Designing a minibinder for a Tepidiphilus response regulator receiver domain

The target is a response regulator receiver domain from Tepidiphilus.

Target sequence: MAKKVLVVDGDENIVIALDFLLRRAGYEVAVARDGEEALSLTDSFAPDLILLETVLPKMDGFELCRRLRQDPRHAGRKILFLTARGREIDRAKGLALGADGYLTKPFSTRELLEHMERLLAPGAA

Starting binder sequence: SPDSYLTVDEIEELLSKMFKKAGDKQIKKYKEKGKSEEEKKKLQEEAITSVKAEAEFLIDLIFGQPEDPEEKKRIQKIIERKAKKFEKRLKAQ

In silico complex, binder last:
Amino acid sequence: MAKKVLVVDGDENIVIALDFLLRRAGYEVAVARDGEEALSLTDSFAPDLILLETVLPKMDGFELCRRLRQDPRHAGRKILFLTARGREIDRAKGLALGADGYLTKPFSTRELLEHMERLLAPGAA
Amino acid sequence: SPDSYLTVDEIEELLSKMFKKAGDKQIKKYKEKGKSEEEKKKLQEEAITSVKAEAEFLIDLIFGQPEDPEEKKRIQKIIERKAKKFEKRLKAQ
Repeated sequence: MAKKVLVVDGDENIVIALDFLLRRAGYEVAVARDGEEALSLTDSFAPDLILLETVLPKMDGFELCRRLRQDPRHAGRKILFLTARGREIDRAKGLALGADGYLTKPFSTRELLEHMERLLAPGAA
Repeated sequence: SPDSYLTVDEIEELLSKMFKKAGDKQIKKYKEKGKSEEEKKKLQEEAITSVKAEAEFLIDLIFGQPEDPEEKKRIQKIIERKAKKFEKRLKAQ
């Protein structure tokens, strides 16, 4: 069965590009444009991996990550930040909140897909 | 660039999706509001400028800085060609 990826980004063009790339790589994809939509889709779509921008309407990505980690239904899902915020303090914050990885834009498609495969591999902890 | 998973042809396909979606959105705007011909022309020019800038930004932001000036030229040429088709589509409305 194809792994499920939820893309959370408020930028329509980023979402179009990621949706294209990930479906072509064999993933099942859902999209959320804000943090509230992302919480709803995490329940209904049940993603294996969440690609998460930090700057979002309604609820920022750091707060979303914190909420997901605090909810036993979702605490085990893989979370990879994919964001324009490239400062070391932002990266440290995301990882401290429990994200499984942090990638900054721009990134290569190779880098993203390889990171996702590592996170989704059986036995990944 | 040897580090990209997407070929120039695949980037072109992605750009086609972006321009199509932007065009659908703009045509919907024309239908939802009673606008003068001058207002339509202004919105049309703004939409063309905006989608070109977004395409360039997306290519730089997502795919990074390879470097090869010839590859950059090919991608820019694709963007210009798509923008020309986009403009023609909007003018047909």

Every structure here, and every gain, loss or tie in binding, is a computational estimate rather than a measurement.

Problem: Does L61I, in the binder's second helix, undermine what the starting design does well against the target?

Solution: No, it is predicted to keep pace, and the starting design remains the parent sequence. Leucine rests against the target's I14 and K105, whereas isoleucine only grazes K105 and P106. The binder's L58 also loses touch with target I14. The exact shape of this hydrophobic side chain seems to matter little.

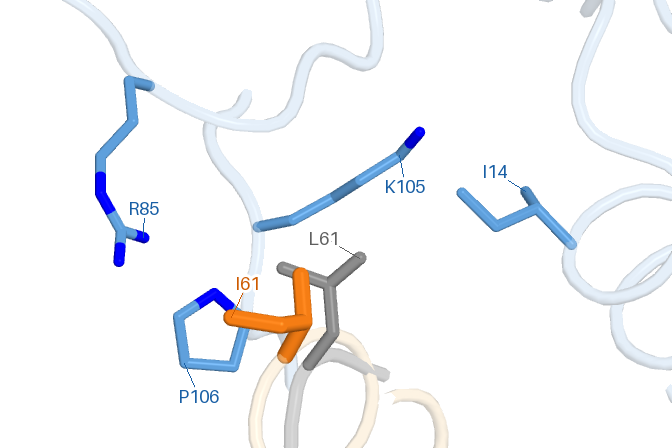
L61I near target I14, R85, K105 and P106, with the old side chain gray, the new one orange and target residues blue. Each close-up shows one of several predicted models, with close polar atoms joined by dashes; only those that persist from model to model count as bonds in the text.

Problem: How would D60R, in the same helix, change the interaction with the target?

Solution: It likely wouldn't change it, according to the prediction, so the parent sequence stays. Aspartate and arginine both merely brush the target's P106. A charge reversal with so little effect suggests that this position lies outside the working interface.

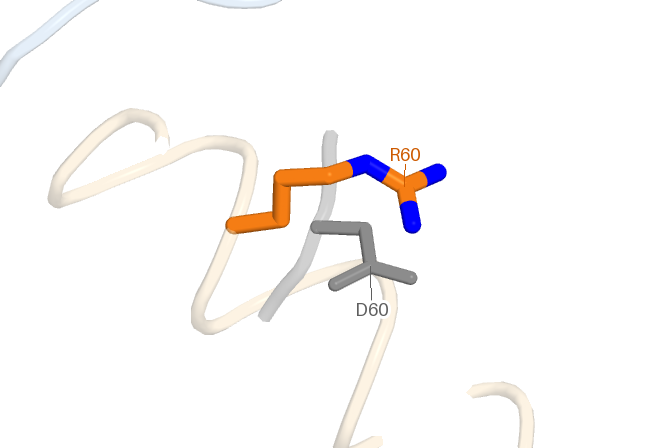
D60R, with no target residue close enough to be drawn.

Problem: How does the E54F mutant, also altered in the second helix, compare with the parent sequence in affinity?

Solution: It falls short in the prediction and is set aside. Glutamate hydrogen-bonds to the target's N13, which a phenylalanine side chain cannot do. The mutant cannot be placed reliably on the target, so its contacts are unknown, but a large nonpolar ring may be a poor neighbor for that amide.

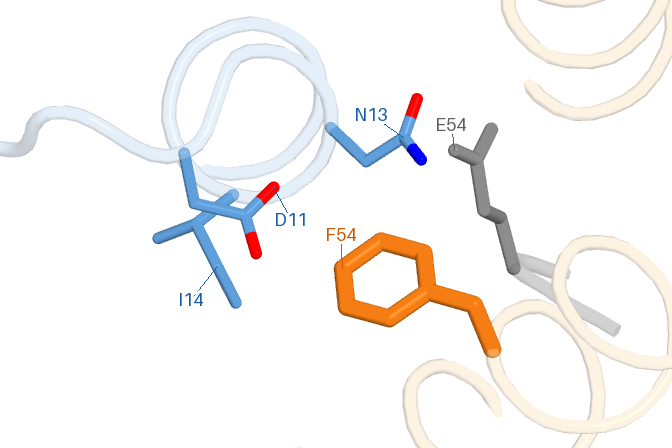
E54F beside target D11, N13 and I14.

Problem: Would you keep or drop L58A, one helical turn further along?

Solution: Keep it; predicted binding improves greatly, and this mutant becomes the parent sequence. Leucine lies against the target's N13, I14 and A17, while alanine reaches only N13. The binder's K17 and M18 gain contact with target I16, and its D3 with target R110, although other contacts go, including its E54 side-chain hydrogen bond to target N13. Leucine may have been crowding the target helix, with alanine allowing a better overall fit.

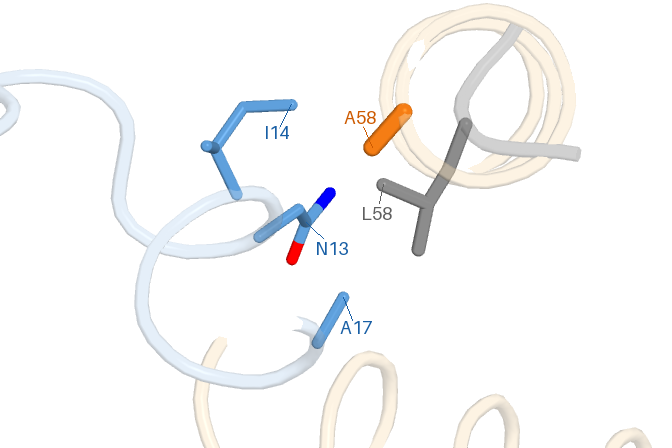
L58A beside target N13, I14 and A17.

Problem: Does F63Q, at the end of the second helix, undermine what the parent sequence does well?

Solution: Yes, it is predicted to undermine it severely and is discarded. Phenylalanine sits against the target's L21 and T109, but glutamine keeps only a faint contact with T109. The binder shifts, bringing its K21 near the like-charged R33 of the target. The ring probably anchors the binder on a hydrophobic patch that a polar amide covers poorly.

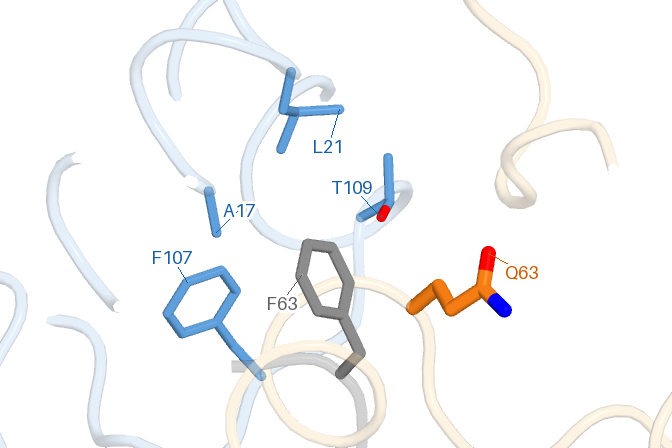
F63Q beside target A17, L21, F107 and T109.

Problem: How would L61G change the interaction with the target?

Solution: It would weaken it sharply in the model, so leucine stays. Leucine leans on the target's K105, and the glycine mutant finds no dependable binding position. Since isoleucine is tolerated here, the likely requirement is some hydrophobic bulk. Glycine offers none, and its flexibility may also loosen the helix.

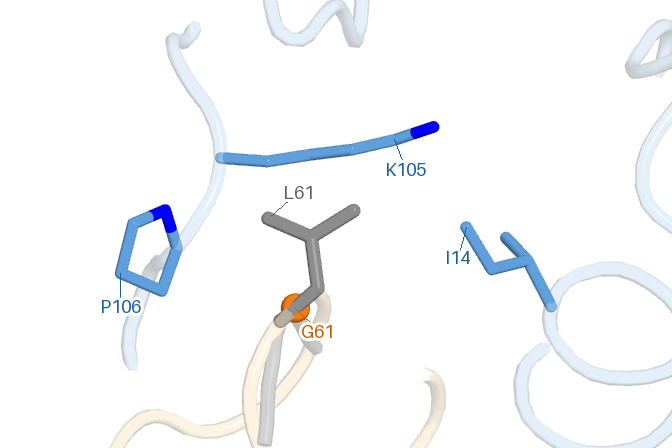
L61G beside target I14, K105 and P106.

Problem: How does the I62K mutant, altered at the next helical position, compare with the parent sequence in affinity?

Solution: It is predicted to fall far short and is rejected. Isoleucine nestles among the target's I14, L18, K105 and F107, a largely hydrophobic setting. With lysine, the arrangement of the complex is uncertain. A plausible cause is the cost of burying a charge there, close to the target's own positive K105.

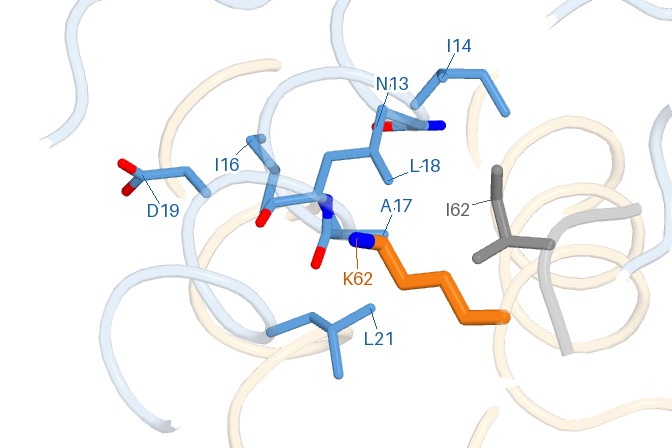
I62K laid onto the earlier design's pose, with target N13, I14, I16, A17, L18, D19 and L21.

Problem: Would you keep or drop E10M, in the binder's first helix?

Solution: Drop it; predicted binding suffers. Glutamate touches the target's F20 and forms a salt bridge with its R24. Methionine retains the F20 contact but loses R24, and the binder's D3 and M18 also lose contacts. The charge pair seems to be worth more here than added hydrophobicity.

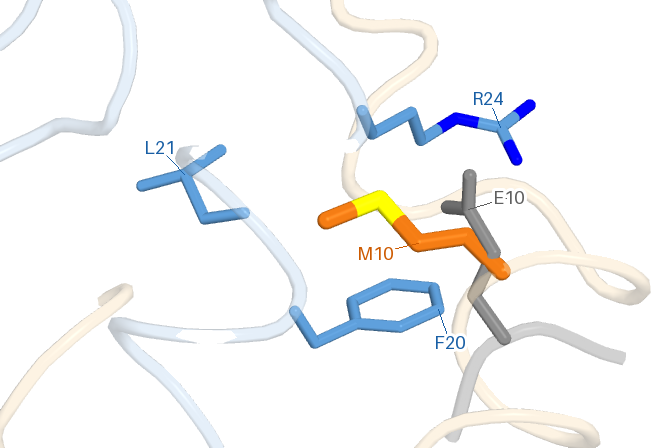
E10M beside target F20, L21 and R24.

Problem: Does K17P, also in the first helix, undermine what the parent sequence does well?

Solution: Yes, the predicted loss is large, and lysine stays. Both residues touch the target's I16, so the contacts do not explain the result. Proline lacks the backbone NH needed for helical hydrogen bonding and may distort the helix.

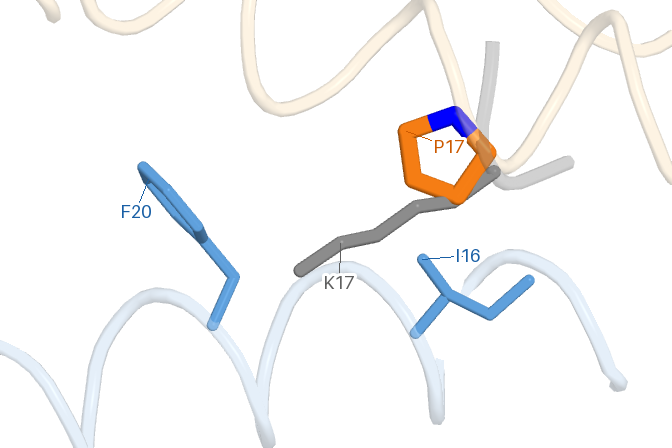
K17P beside target I16 and F20.

Problem: How would V51Q, in the second helix, change the interaction with the target?

Solution: It is predicted to strengthen it, and the parent sequence now carries L58A/V51Q. Valine has no lasting contact with the target, whereas the longer, polar glutamine hydrogen-bonds to target N13. The binder's P2 also gains a backbone hydrogen bond to target R24 and settles against target A25 and L113. These gains apparently outweigh the loss of salt bridges from the binder's K21 and K25 to target E12.

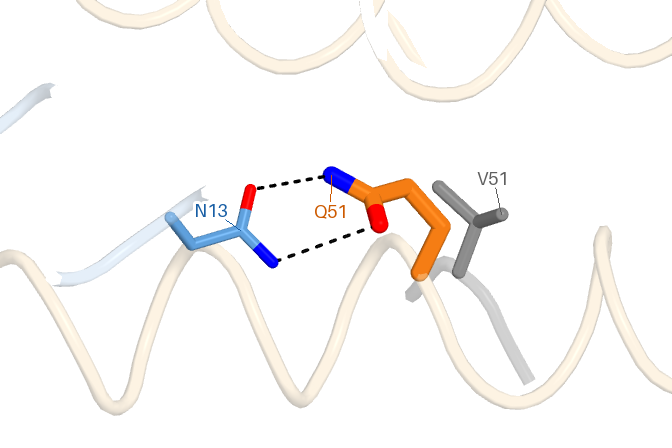
V51Q beside target N13.

Problem: How does the Q51W mutant compare with this parent sequence in affinity?

Solution: It falls far short in the prediction, so glutamine stays. Tryptophan replaces the amide that bonds to the target's N13, and no trustworthy placement emerges. Valine also lacks that bond without such a collapse, which suggests that the bulk of the ring is an additional problem.

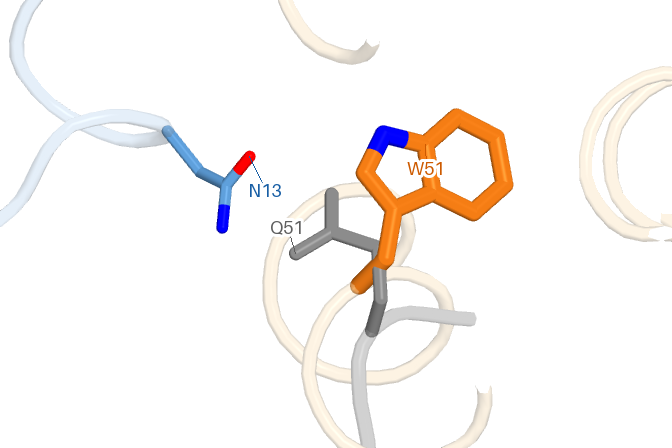
Q51W laid onto the earlier design's pose, with target N13.

Problem: Would you keep or drop I62V?

Solution: Keep it; predicted binding improves, and the parent sequence becomes L58A/V51Q/I62V. In the preceding design, isoleucine contacts the target's A17, L18, L21 and F107. Valine gives up F107, retains the others and gains a backbone hydrogen bond to target T109. Unlike lysine, it keeps the site nonpolar, and being one carbon smaller than isoleucine may let the backbone approach more closely.

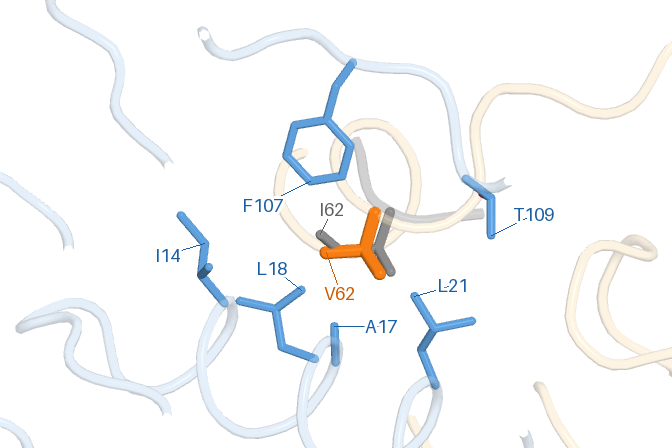
I62V beside target I14, A17, L18, L21, F107 and T109.

Problem: Does K17I undermine what the parent sequence does well?

Solution: Yes, it is predicted to undermine it badly and is not retained. Lysine only skims the target's I16 and F20, and isoleucine presses more firmly on both. However, the binder's P2 and S4 lose their backbone hydrogen bonds to target R24, and P2 leaves target A25. Like proline, isoleucine is less flexible than lysine and may disturb how this helix sits, despite the added local contact.

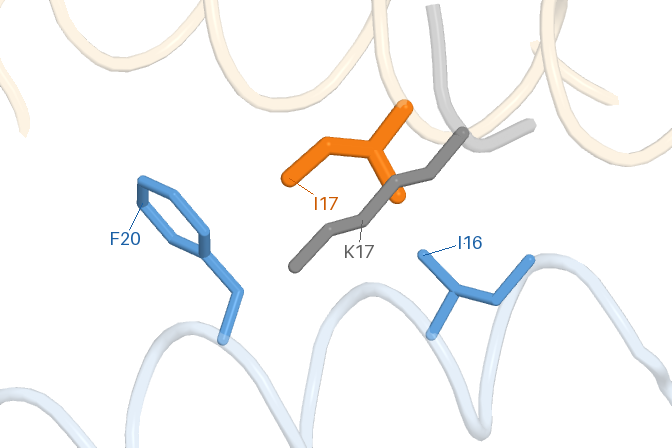
K17I beside target I16 and F20.

Problem: How would E54T change the interaction with the target?

Solution: It is expected to weaken it greatly, so glutamate stays. By now glutamate makes only slight contact with the target's N13, while threonine hydrogen-bonds to it, so the contacts do not account for the loss. Both phenylalanine and threonine remove a negative charge and favor helices less than glutamate does, and either property might matter.

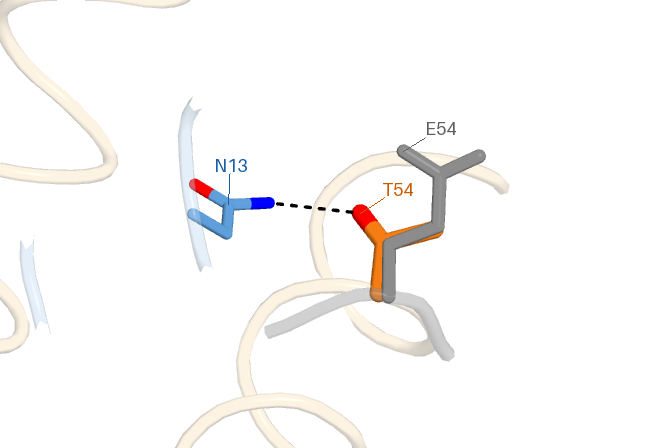
E54T beside target N13.

Problem: How does the F63W mutant compare with the parent sequence in affinity?

Solution: Its predicted affinity falls far short, and phenylalanine stays. Phenylalanine here covers the target's A17 and L21, while tryptophan just brushes T109. Some polar contacts form elsewhere, but the binder's P2 loses target R24 and A25, and its D3 loses a salt bridge to target R110. Taken with the glutamine result, this suggests that the patch needs a nonpolar side chain of about phenylalanine's size.

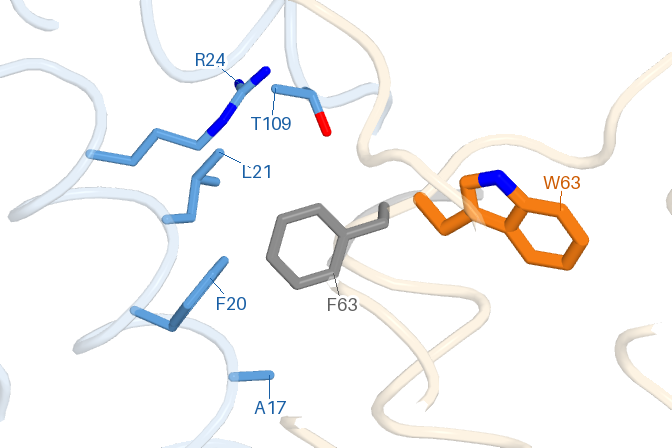
F63W beside target A17, F20, L21, R24 and T109.

Problem: Would you keep or drop L6M, in the binder's N-terminal loop?

Solution: Drop it; predicted binding suffers greatly. Leucine rests on the target's F20, whereas methionine makes only glancing contact with F20 and R24. Branched leucine probably fits against the ring more snugly than the flexible methionine chain.

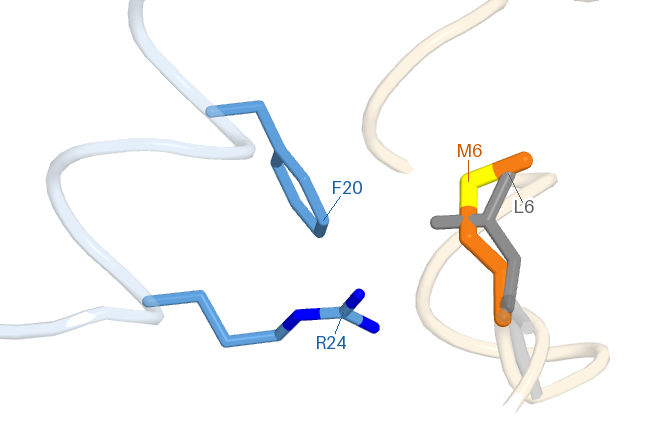
L6M beside target F20 and R24.

The best design overall is L58A/V51Q/I62V, with a confidently modelled interface and far better predicted binding than the starting design.

Final binder sequence: SPDSYLTVDEIEELLSKMFKKAGDKQIKKYKEKGKSEEEKKKLQEEAITSQKAEAEFAIDLVFGQPEDPEEKKRIQKIIERKAKKFEKRLKAQ

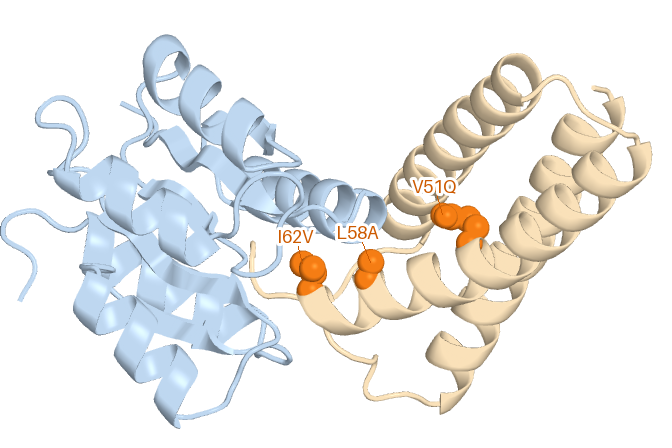
The whole final complex, with the target pale blue, the binder pale orange and the side chains that differ from the start as orange spheres.

The predictions favor a binder that covers the hydrophobic face formed by the target's I14, I16, A17, L18, F20 and L21 with carefully sized side chains. On the binder's second helix, that means a small alanine at 58, leucine or isoleucine at 61, valine at 62 and phenylalanine at 63. The binder's L6 lies against target F20, and its L14 and M18, though not varied, help cover the same face.

Around this core, the predictions favor polar partners: glutamine at binder position 51 for target N13, and glutamate at 10 for target R24. The binder's N-terminal loop adds backbone hydrogen bonds to target R24 and a salt bridge from its D3 to target R110. The binder's K17 and E54 are best retained despite their light contacts, while position 60 tolerates either charge.

The predictions disfavor large rings at binder positions 51 and 54, threonine at 54, a buried charge at 62, glutamine or tryptophan at 63, glycine at 61, proline or isoleucine at 17, and methionine at 6 or 10. An extra local contact is no guarantee of better predicted binding, and on this target a smaller side chain can give the better fit.